# Redesigning a minibinder against an MftR C-terminal domain-containing protein

Our target was an MftR C-terminal domain-containing protein from Anaeromyxobacter.

Target sequence: MLDAVMIGGRELRPAPLTLRGIHALMKAGHVSKLPGYAELPDHEQLVLMVGFVAAALGVEESWLWDNVGVADFDALRRLFEGVLLASRLVGEKPEPGEAVSR

Starting minibinder: SDVLEMSEEELRELMSGMSPEGLVDFLFAVIRRIFRRARERRRREEEGEEEGAEEERAEEEALKRIEEIVFNRLDRAFEAEEAAAQ

Modelled complex:
Amino acid sequence: MLDAVMIGGRELRPAPLTLRGIHALMKAGHVSKLPGYAELPDHEQLVLMVGFVAAALGVEESWLWDNVGVADFDALRRLFEGVLLASRLVGEKPEPGEAVSR
Amino acid sequence: SDVLEMSEEELRELMSGMSPEGLVDFLFAVIRRIFRRARERRRREEEGEEEGAEEERAEEEALKRIEEIVFNRLDRAFEAEEAAAQ
Repeated sequence: MLDAVMIGGRELRPAPLTLRGIHALMKAGHVSKLPGYAELPDHEQLVLMVGFVAAALGVEESWLWDNVGVADFDALRRLFEGVLLASRLVGEKPEPGEAVSR
Repeated sequence: SDVLEMSEEELRELMSGMSPEGLVDFLFAVIRRIFRRARERRRREEEGEEEGAEEERAEEEALKRIEEIVFNRLDRAFEAEEAAAQ
């Protein structure tokens, strides 16, 4: 179960990316930066997180920029990581067939 | 051969028969692999081995090649879907 977060008085729940969502993220140049995102400058990390969250949840990027405050950075990161997990782009746990013997 | 080392031509041939969903699944599998390789590089660096800057650059370039193929194929699929819905 991926946890919801509260940002700007809204409850936001992680959701998997759709084909249109990933297509939009590719157009914005975000997908190629994803594997190394933790090494990006903080500003670029925020741009990437906002882009992924907006695409996955159908929330306007402008709303996120207007409503994510300094106190919300951890919540945004958790939401972003939840989007990655829901989309099977990463795993905090071993993926099937990767780490657990069959 | 390793998909991270394939040329654009080899990737196009490999990916030519995939559906839009299959292309995205393939892209995501590559991304997951690159995440795992980054984790392993961090472990090697903690053990005093050289940083993997060349590996990271090669991975980024490979991902861009794959991303371009997927993007163009999805773009055409969406155009075809809209045309069929007219």

Every structure and binding effect here was predicted by computation, and none was measured.

## p.Ala29Ser + p.Arg33Gln + p.Glu55Arg

We began with the binder's Ala29 and Arg33 in helix 2 and Glu55 in helix 3, none in steady contact with the target. After these replacements, the binder was predicted to bind far more loosely, so the starting design remained our reference.

The new side chains found no partners either. The binder shifted and its Leu63 left the target's Ser32 and Pro35, but the contacts did not explain why.

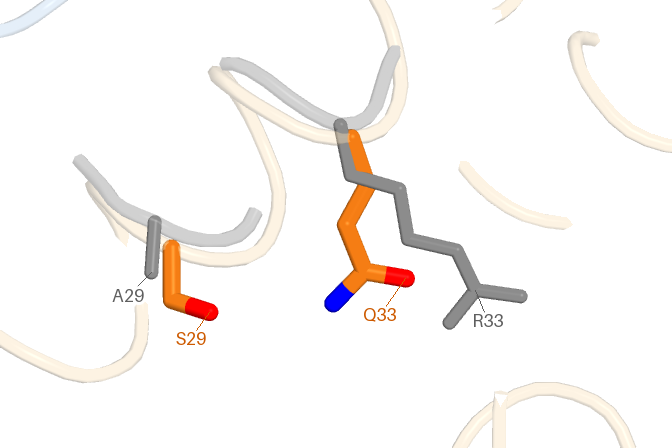
Binder replacements p.Arg33Gln and p.Ala29Ser, with old side chains gray and new ones orange; target residues, blue elsewhere, are too distant to appear. Throughout, dashed lines are the polar contacts of just the one model drawn; some don't hold up in repeat predictions, and the text doesn't count them.

## p.Ala29Ser + p.Arg39Lys + p.Glu56Leu

Again, all three binder residues lacked steady contacts. Introduced into the reference, this set produced a predicted gain in binding and became the new reference.

The binder shifted, its Ser29 hydrogen-bonding to the target's Glu95 and its Lys39 forming a salt bridge with Glu92; Leu56 stayed free. Engaging the target's acidic tail probably helped, although Ser29 had not sufficed in the previous step.

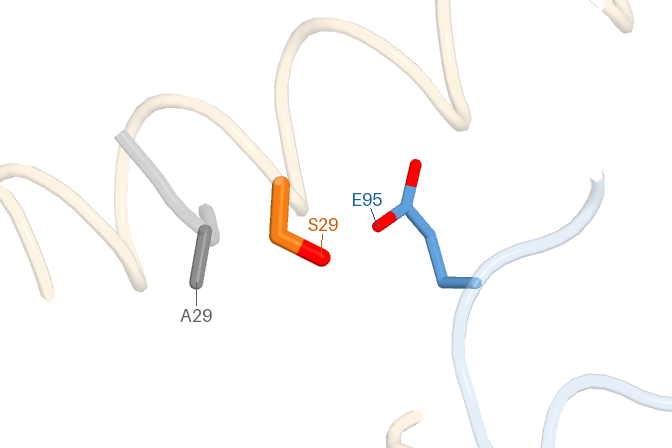
Binder replacement p.Ala29Ser with the target's Glu95.

## p.Val24Ile + p.Phe28Met + p.Arg36Glu

In binder helix 2, Val24 and Phe28 rested on a greasy target patch including Leu19, Ile22 and Leu89, while Arg36 paired with the target's Glu95 and Glu98. This variant was expected to bind far more weakly than the reference.

No reliable placement emerged. An acid facing acids invites repulsion, though disturbed hydrophobic packing could also have contributed.

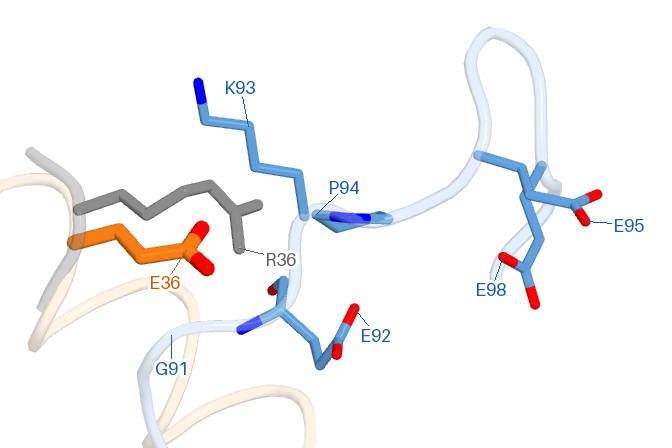
Binder replacement p.Arg36Glu with target residues Gly91 through Glu95 and Glu98.

## p.Arg33Leu + p.Glu67Lys + p.Glu82Asp

The binder's Arg33 now bridged to the target's Glu98. In helix 3, its Glu67 grazed target Val31, Ser32 and Pro35, and its Glu82 hydrogen-bonded to His23. Put simply, the replacements made the modelled binder stick much less tightly, and were dropped.

Leu33 lost the tail, Lys67 remained marginal, and the shorter Asp82 only brushed the target's His23. The lost polar contacts may have added up.

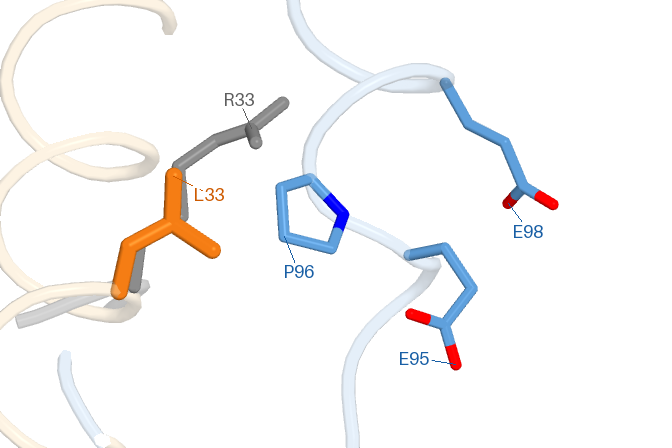
Binder replacement p.Arg33Leu with the target's Glu95, Pro96 and Glu98.

## p.Arg32Glu + p.Phe35Leu + p.Leu74Arg

The binder's Arg32 held the target's Arg88 backbone and Glu95; its Phe35 nestled among target Leu34, Pro35, Tyr37 and Val90; its Leu74 covered Met26. In silico, this combination lowered affinity sharply, and the reference stood.

The complex could not be modelled with confidence. We had three suspects: a reversed charge, a smaller hydrophobic anchor, and a charge placed against methionine.

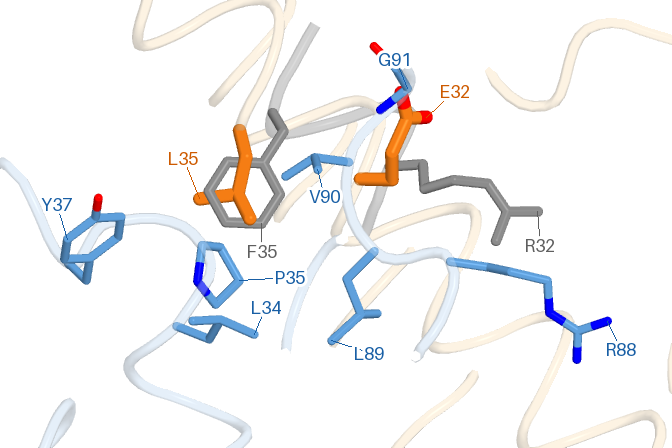
Binder replacements p.Phe35Leu and p.Arg32Glu with target Leu34, Pro35, Tyr37 and Arg88 through Gly91.

## p.Ser29Glu + p.Glu67Tyr + p.Glu82Arg

Here the binder's Ser29 and Glu82 hydrogen-bonded to the target's Glu95 and His23, respectively, while Glu67 hardly engaged. In terms of predicted binding, this was a step backward from the reference.

Tyr67 gained contacts with the target's Val31 and Pro35, but Glu29 and Arg82 held nothing. Perhaps Glu29 repelled the tail, since the binder's Arg32 also lost its salt bridge there.

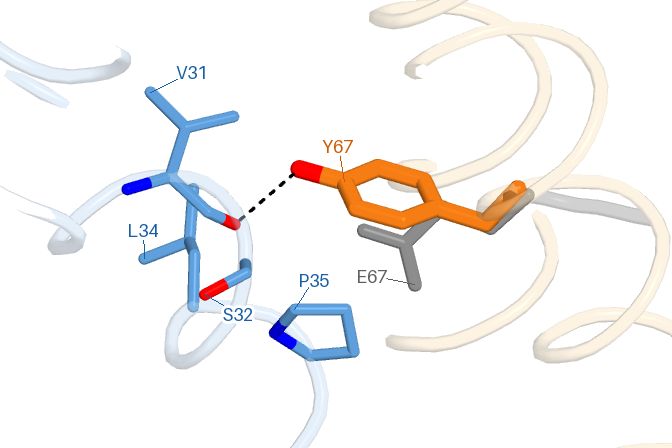
Binder replacement p.Glu67Tyr with the target's Val31, Ser32, Leu34 and Pro35.

## p.Glu21Gln + p.Arg32Gln + p.Arg36Lys

The binder's Glu21 leaned on target Leu19, while its Arg32 and Arg36 gripped the tail's backbone and glutamates. After these replacements, the binder was predicted to bind far more loosely, so we kept the reference.

Both glutamines made only glancing contacts. Lys36 retained the target's Lys93 backbone and Glu98 but lost Glu95. Charge alone may be insufficient here: arginine's broad guanidinium can engage several partners at once.

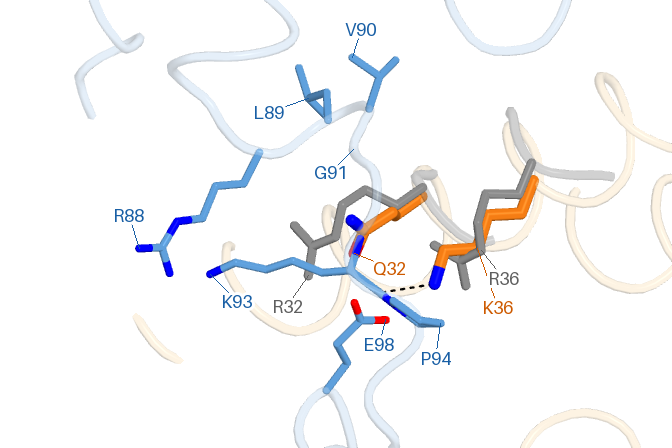
Binder replacements p.Arg36Lys and p.Arg32Gln with target Arg88 through Gly91, Lys93, Pro94 and Glu98.

## p.Lys39Gln + p.Phe78Val + p.Glu82Asp

The binder's Lys39 paired with target Glu92, its Phe78 covered Leu19, His23 and Met26, and its Glu82 bonded to His23. Introduced into the reference, these replacements produced a large predicted loss in binding and were discarded.

Gln39 lost the salt bridge, and the small Val78 no longer reached the target's Met26. Asp82 found the target's Arg20, apparently without compensating.

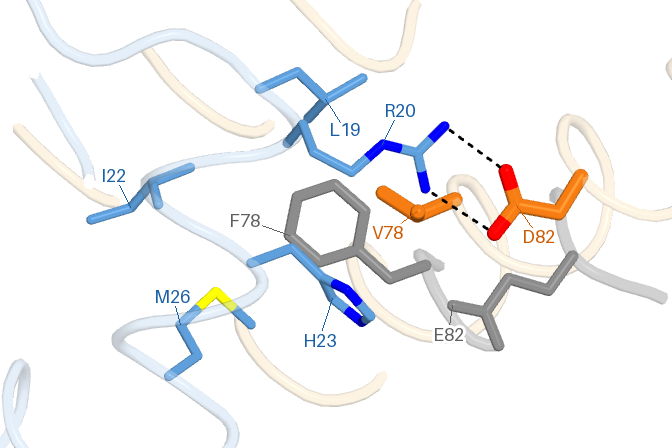
Binder replacements p.Phe78Val and p.Glu82Asp with target Leu19, Arg20, Ile22, His23 and Met26.

## p.Asp2Met + p.Arg36Ile + p.Phe78Trp

Asp2, in the binder's opening loop, bonded to the target's Ala99 backbone; binder Arg36 held the tail and Phe78 the helical patch around Met26. This variant was predicted to bind more weakly than the reference.

Met2 let go, while Trp78 lay against the target's Ile22, His23 and Met26. Ile36 touched the target's Pro94 and Glu98 but could form no salt bridges, a plausible cost.

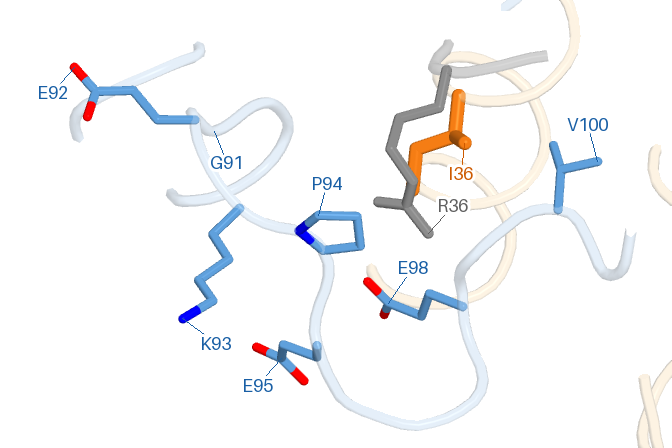
Binder replacement p.Arg36Ile with target Gly91 through Glu95, Glu98 and Val100.

## p.Val24Ile + p.Arg33Tyr + p.Phe78Asp

The binder's Val24 and Phe78 shared the target's Leu19, and its Arg33 paired with Glu98. Put simply, this set was predicted to make the binder stick far less tightly, leaving the reference unchanged.

No convincing complex formed. Burying aspartate against a greasy surface was an obvious suspect, though Ile24 had also appeared in an earlier variant that could not be placed.

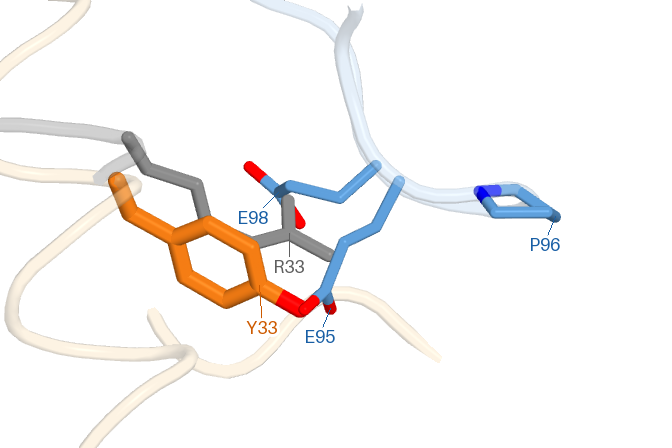
Binder replacement p.Arg33Tyr with the target's Glu95, Pro96 and Glu98.

## p.Arg33Tyr + p.Arg36Phe + p.Leu74Gln

The binder's Arg33 and Arg36 both bridged to target Glu98, and its Leu74 rested on Met26. In silico, affinity fell steeply, and the reference stayed.

Again, the binder's position was uncertain. Aromatic rings cannot replace salt bridges, and glutamine probably suited the target's methionine poorly.

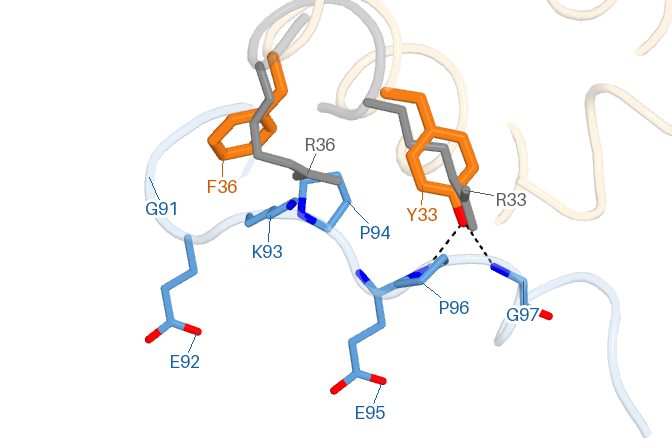
Binder replacements p.Arg36Phe and p.Arg33Tyr with target Gly91 through Gly97.

## p.Glu55Arg + p.Lys64Tyr + p.Glu67Met

Along binder helix 3, Glu55 brushed the target's Arg102, Lys64 had no steady partner, and Glu67 skimmed target Val31, Ser32 and Pro35. In terms of predicted binding, this was an improvement, and it became the reference.

Arg55 now hydrogen-bonded to the backbone of the target's terminal Arg102. Tyr64 and Met67 both settled against target Pro35, with Tyr64 also bonding to the Gly36 backbone. Covering that proline with less polar side chains plausibly helped, though no replacement was tested alone.

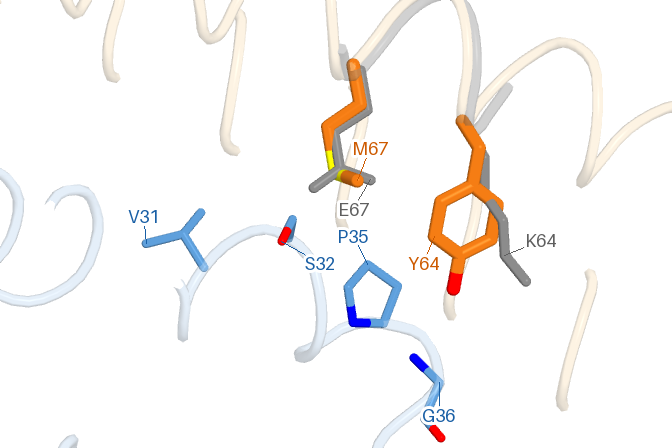
Binder replacements p.Glu67Met and p.Lys64Tyr with target Val31, Ser32, Pro35 and Gly36.

## p.Arg44Gly + p.Tyr64Ile + p.Phe71Gln

The binder's Arg44 bonded to the target's Arg102 backbone, its Tyr64 held Pro35 and Gly36, and its Phe71 touched Met26 and Val31. After these replacements, the binder was expected to bind far more loosely, and we dropped them.

Gly44 and Ile64 lost their contacts, while Gln71 kept the target's Val31 and bonded to Ser32. The vanished anchors probably mattered, and glycine may also have loosened helix 2.

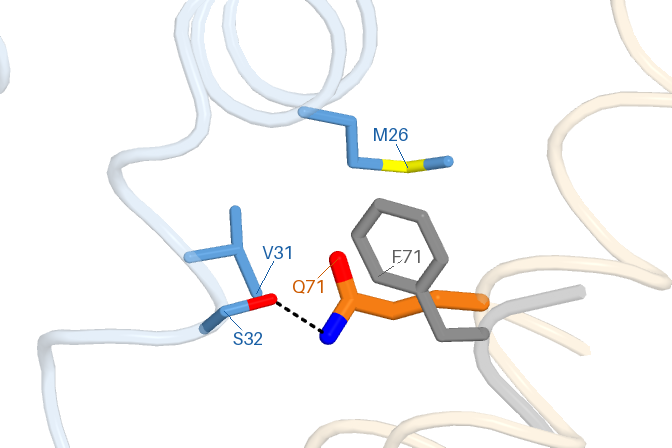
Binder replacement p.Phe71Gln with the target's Met26, Val31 and Ser32.

## p.Ile34Leu + p.Phe71Glu + p.Asp75Met

The binder's Ile34 touched target Pro35, its Phe71 lay on Met26 and Val31, and its Asp75 scarcely reached Met26. Introduced into the reference, this set produced a predicted gain in binding and was carried forward.

Leu34 kept the target's Pro35, Glu71 contacted its Met26 and Ser32, and Met75 spread across its His23 and Met26. Exchanging a short acid for a flexible hydrophobe there may have driven the gain. Evidently position 71 did not require a ring.

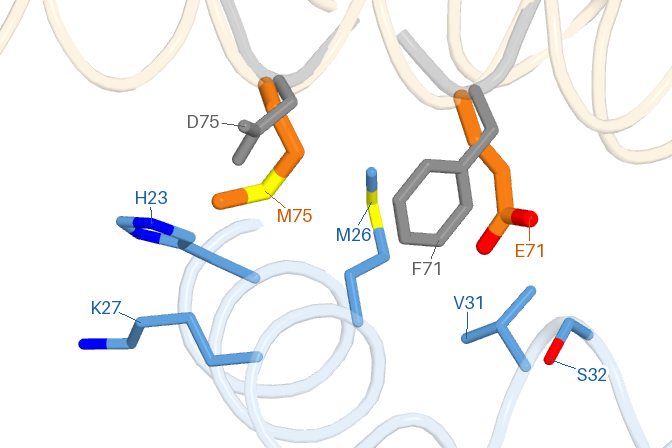
Binder replacements p.Phe71Glu and p.Asp75Met with target His23, Met26, Lys27, Val31 and Ser32.

## p.Leu34Lys + p.Arg37Met + p.Met67Phe

The binder's Leu34 and Met67 flanked target Pro35, and its Arg37 paired with Glu98. This variant was predicted to show weaker binding than the reference.

Lys34 bonded to the target's Pro35 backbone and Phe67 additionally reached Val31, but Met37 lost the salt bridge. That loss, or crowding around the proline, may have outweighed the additions.

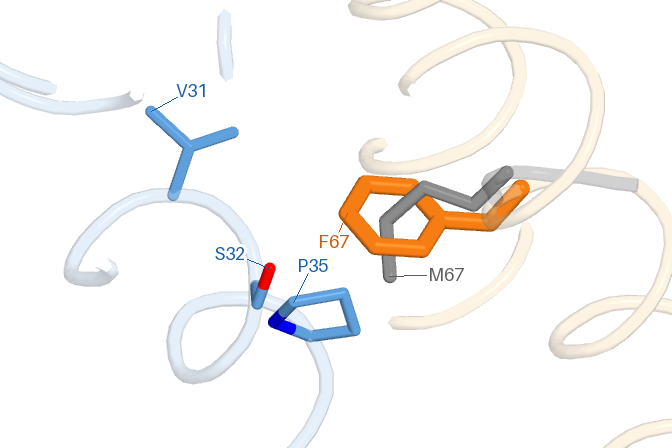
Binder replacement p.Met67Phe with the target's Val31, Ser32 and Pro35.

## p.Arg33Gln + p.Arg55Tyr + p.Leu56Lys

The binder's Arg33 bridged to target Glu98, its Arg55 bonded to the Arg102 backbone, and its Leu56 grazed Ser101. Put simply, the modelled binder stuck about as tightly as before, so the reference stayed.

Gln33 still lay against the target's Glu95 and Glu98, without the salt bridge. Tyr55 and Lys56 hydrogen-bonded to target Arg102 and Ser101, respectively, perhaps balancing that loss.

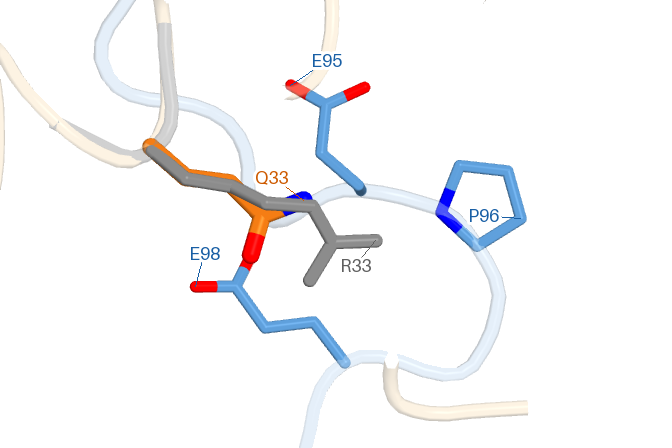
Binder replacement p.Arg33Gln with the target's Glu95, Pro96 and Glu98.

## p.Ser29Arg + p.Arg32Gln + p.Arg36Lys

The binder's Ser29, Arg32 and Arg36 all converged on target Glu95, with both arginines also holding the tail's backbone. In silico, these replacements lowered affinity, and were not kept.

Gln32 preserved the bond to the target's Arg88 backbone, but Arg29 and Lys36 found no steady partner. Once more, positive charge nearby seemed a poor substitute for well-placed arginines.

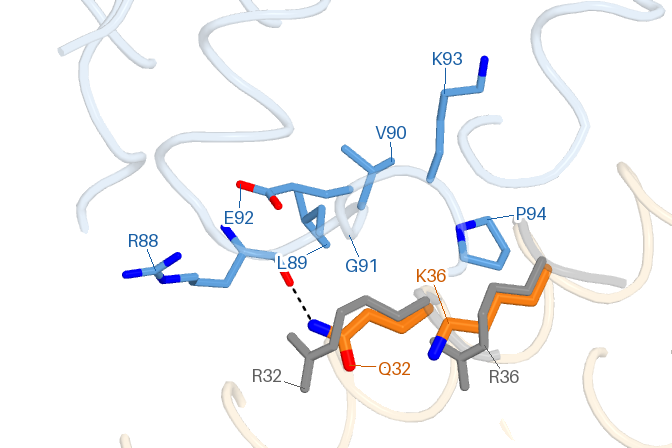
Binder replacements p.Arg32Gln and p.Arg36Lys with target Arg88 through Pro94.

## p.Arg55Trp + p.Glu71Ser + p.Phe78Leu

The binder's Arg55 held the target's Arg102 backbone, its Glu71 touched Met26 and Ser32, and its Phe78 covered His23 and Met26. In terms of predicted binding, this was neither a clear gain nor a loss, and the reference stood.

Trp55 lay against the target's Arg102, Ser71 just brushed its Met26, and Leu78 contacted its Leu19 and His23. Leucine apparently supplied enough hydrophobic surface here.

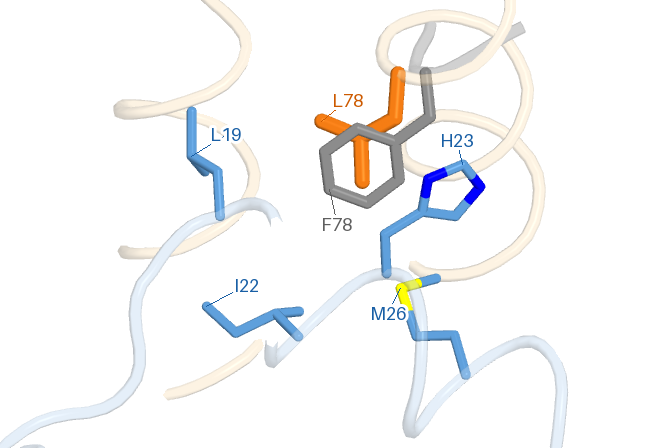
Binder replacement p.Phe78Leu with target Leu19, Ile22, His23 and Met26.

## The replacements taken together

The best design carried p.Ala29Ser + p.Ile34Leu + p.Arg39Lys + p.Glu55Arg + p.Glu56Leu + p.Lys64Tyr + p.Glu67Met + p.Phe71Glu + p.Asp75Met. It was predicted to bind far better than the start, with a confidently modelled interface.

Final sequence: SDVLEMSEEELRELMSGMSPEGLVDFLFSVIRRLFRRAKERRRREEEGEEEGAERLRAEEEALYRIMEIVENRLMRAFEAEEAAAQ

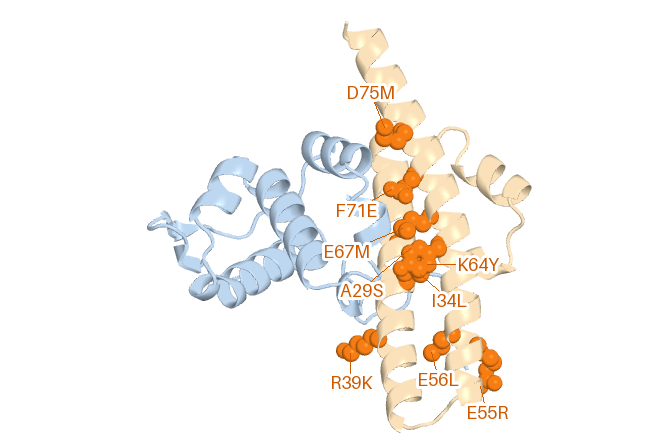
The final complex, with the target pale blue, the binder pale orange, and side chains differing from the start as orange spheres.

So what did this target want? Since replacements came in groups, each preference is an inference.

First, the predictions favored basic side chains along the target's acidic tail. Every variant replacing binder Arg32 or Arg36 fared worse, while Arg37 and Lys39 supplied further salt bridges and Ser29 a hydrogen bond.

Second, they favored hydrophobic cover: binder Val24 and Phe28 against target Leu19, Ile22 and Leu89; binder Leu34, Phe35, Tyr64 and Met67 around target Pro35; and binder Leu74, Met75 and Phe78 or Leu78 on the helix bearing target His23 and Met26. Binder positions 33, 55, 56 and 71 appeared more forgiving.

Finally, they favored avoiding acids at binder positions 29, 32 and 36, lysine in place of Arg36, polar side chains at 74, and small or charged ones at 78.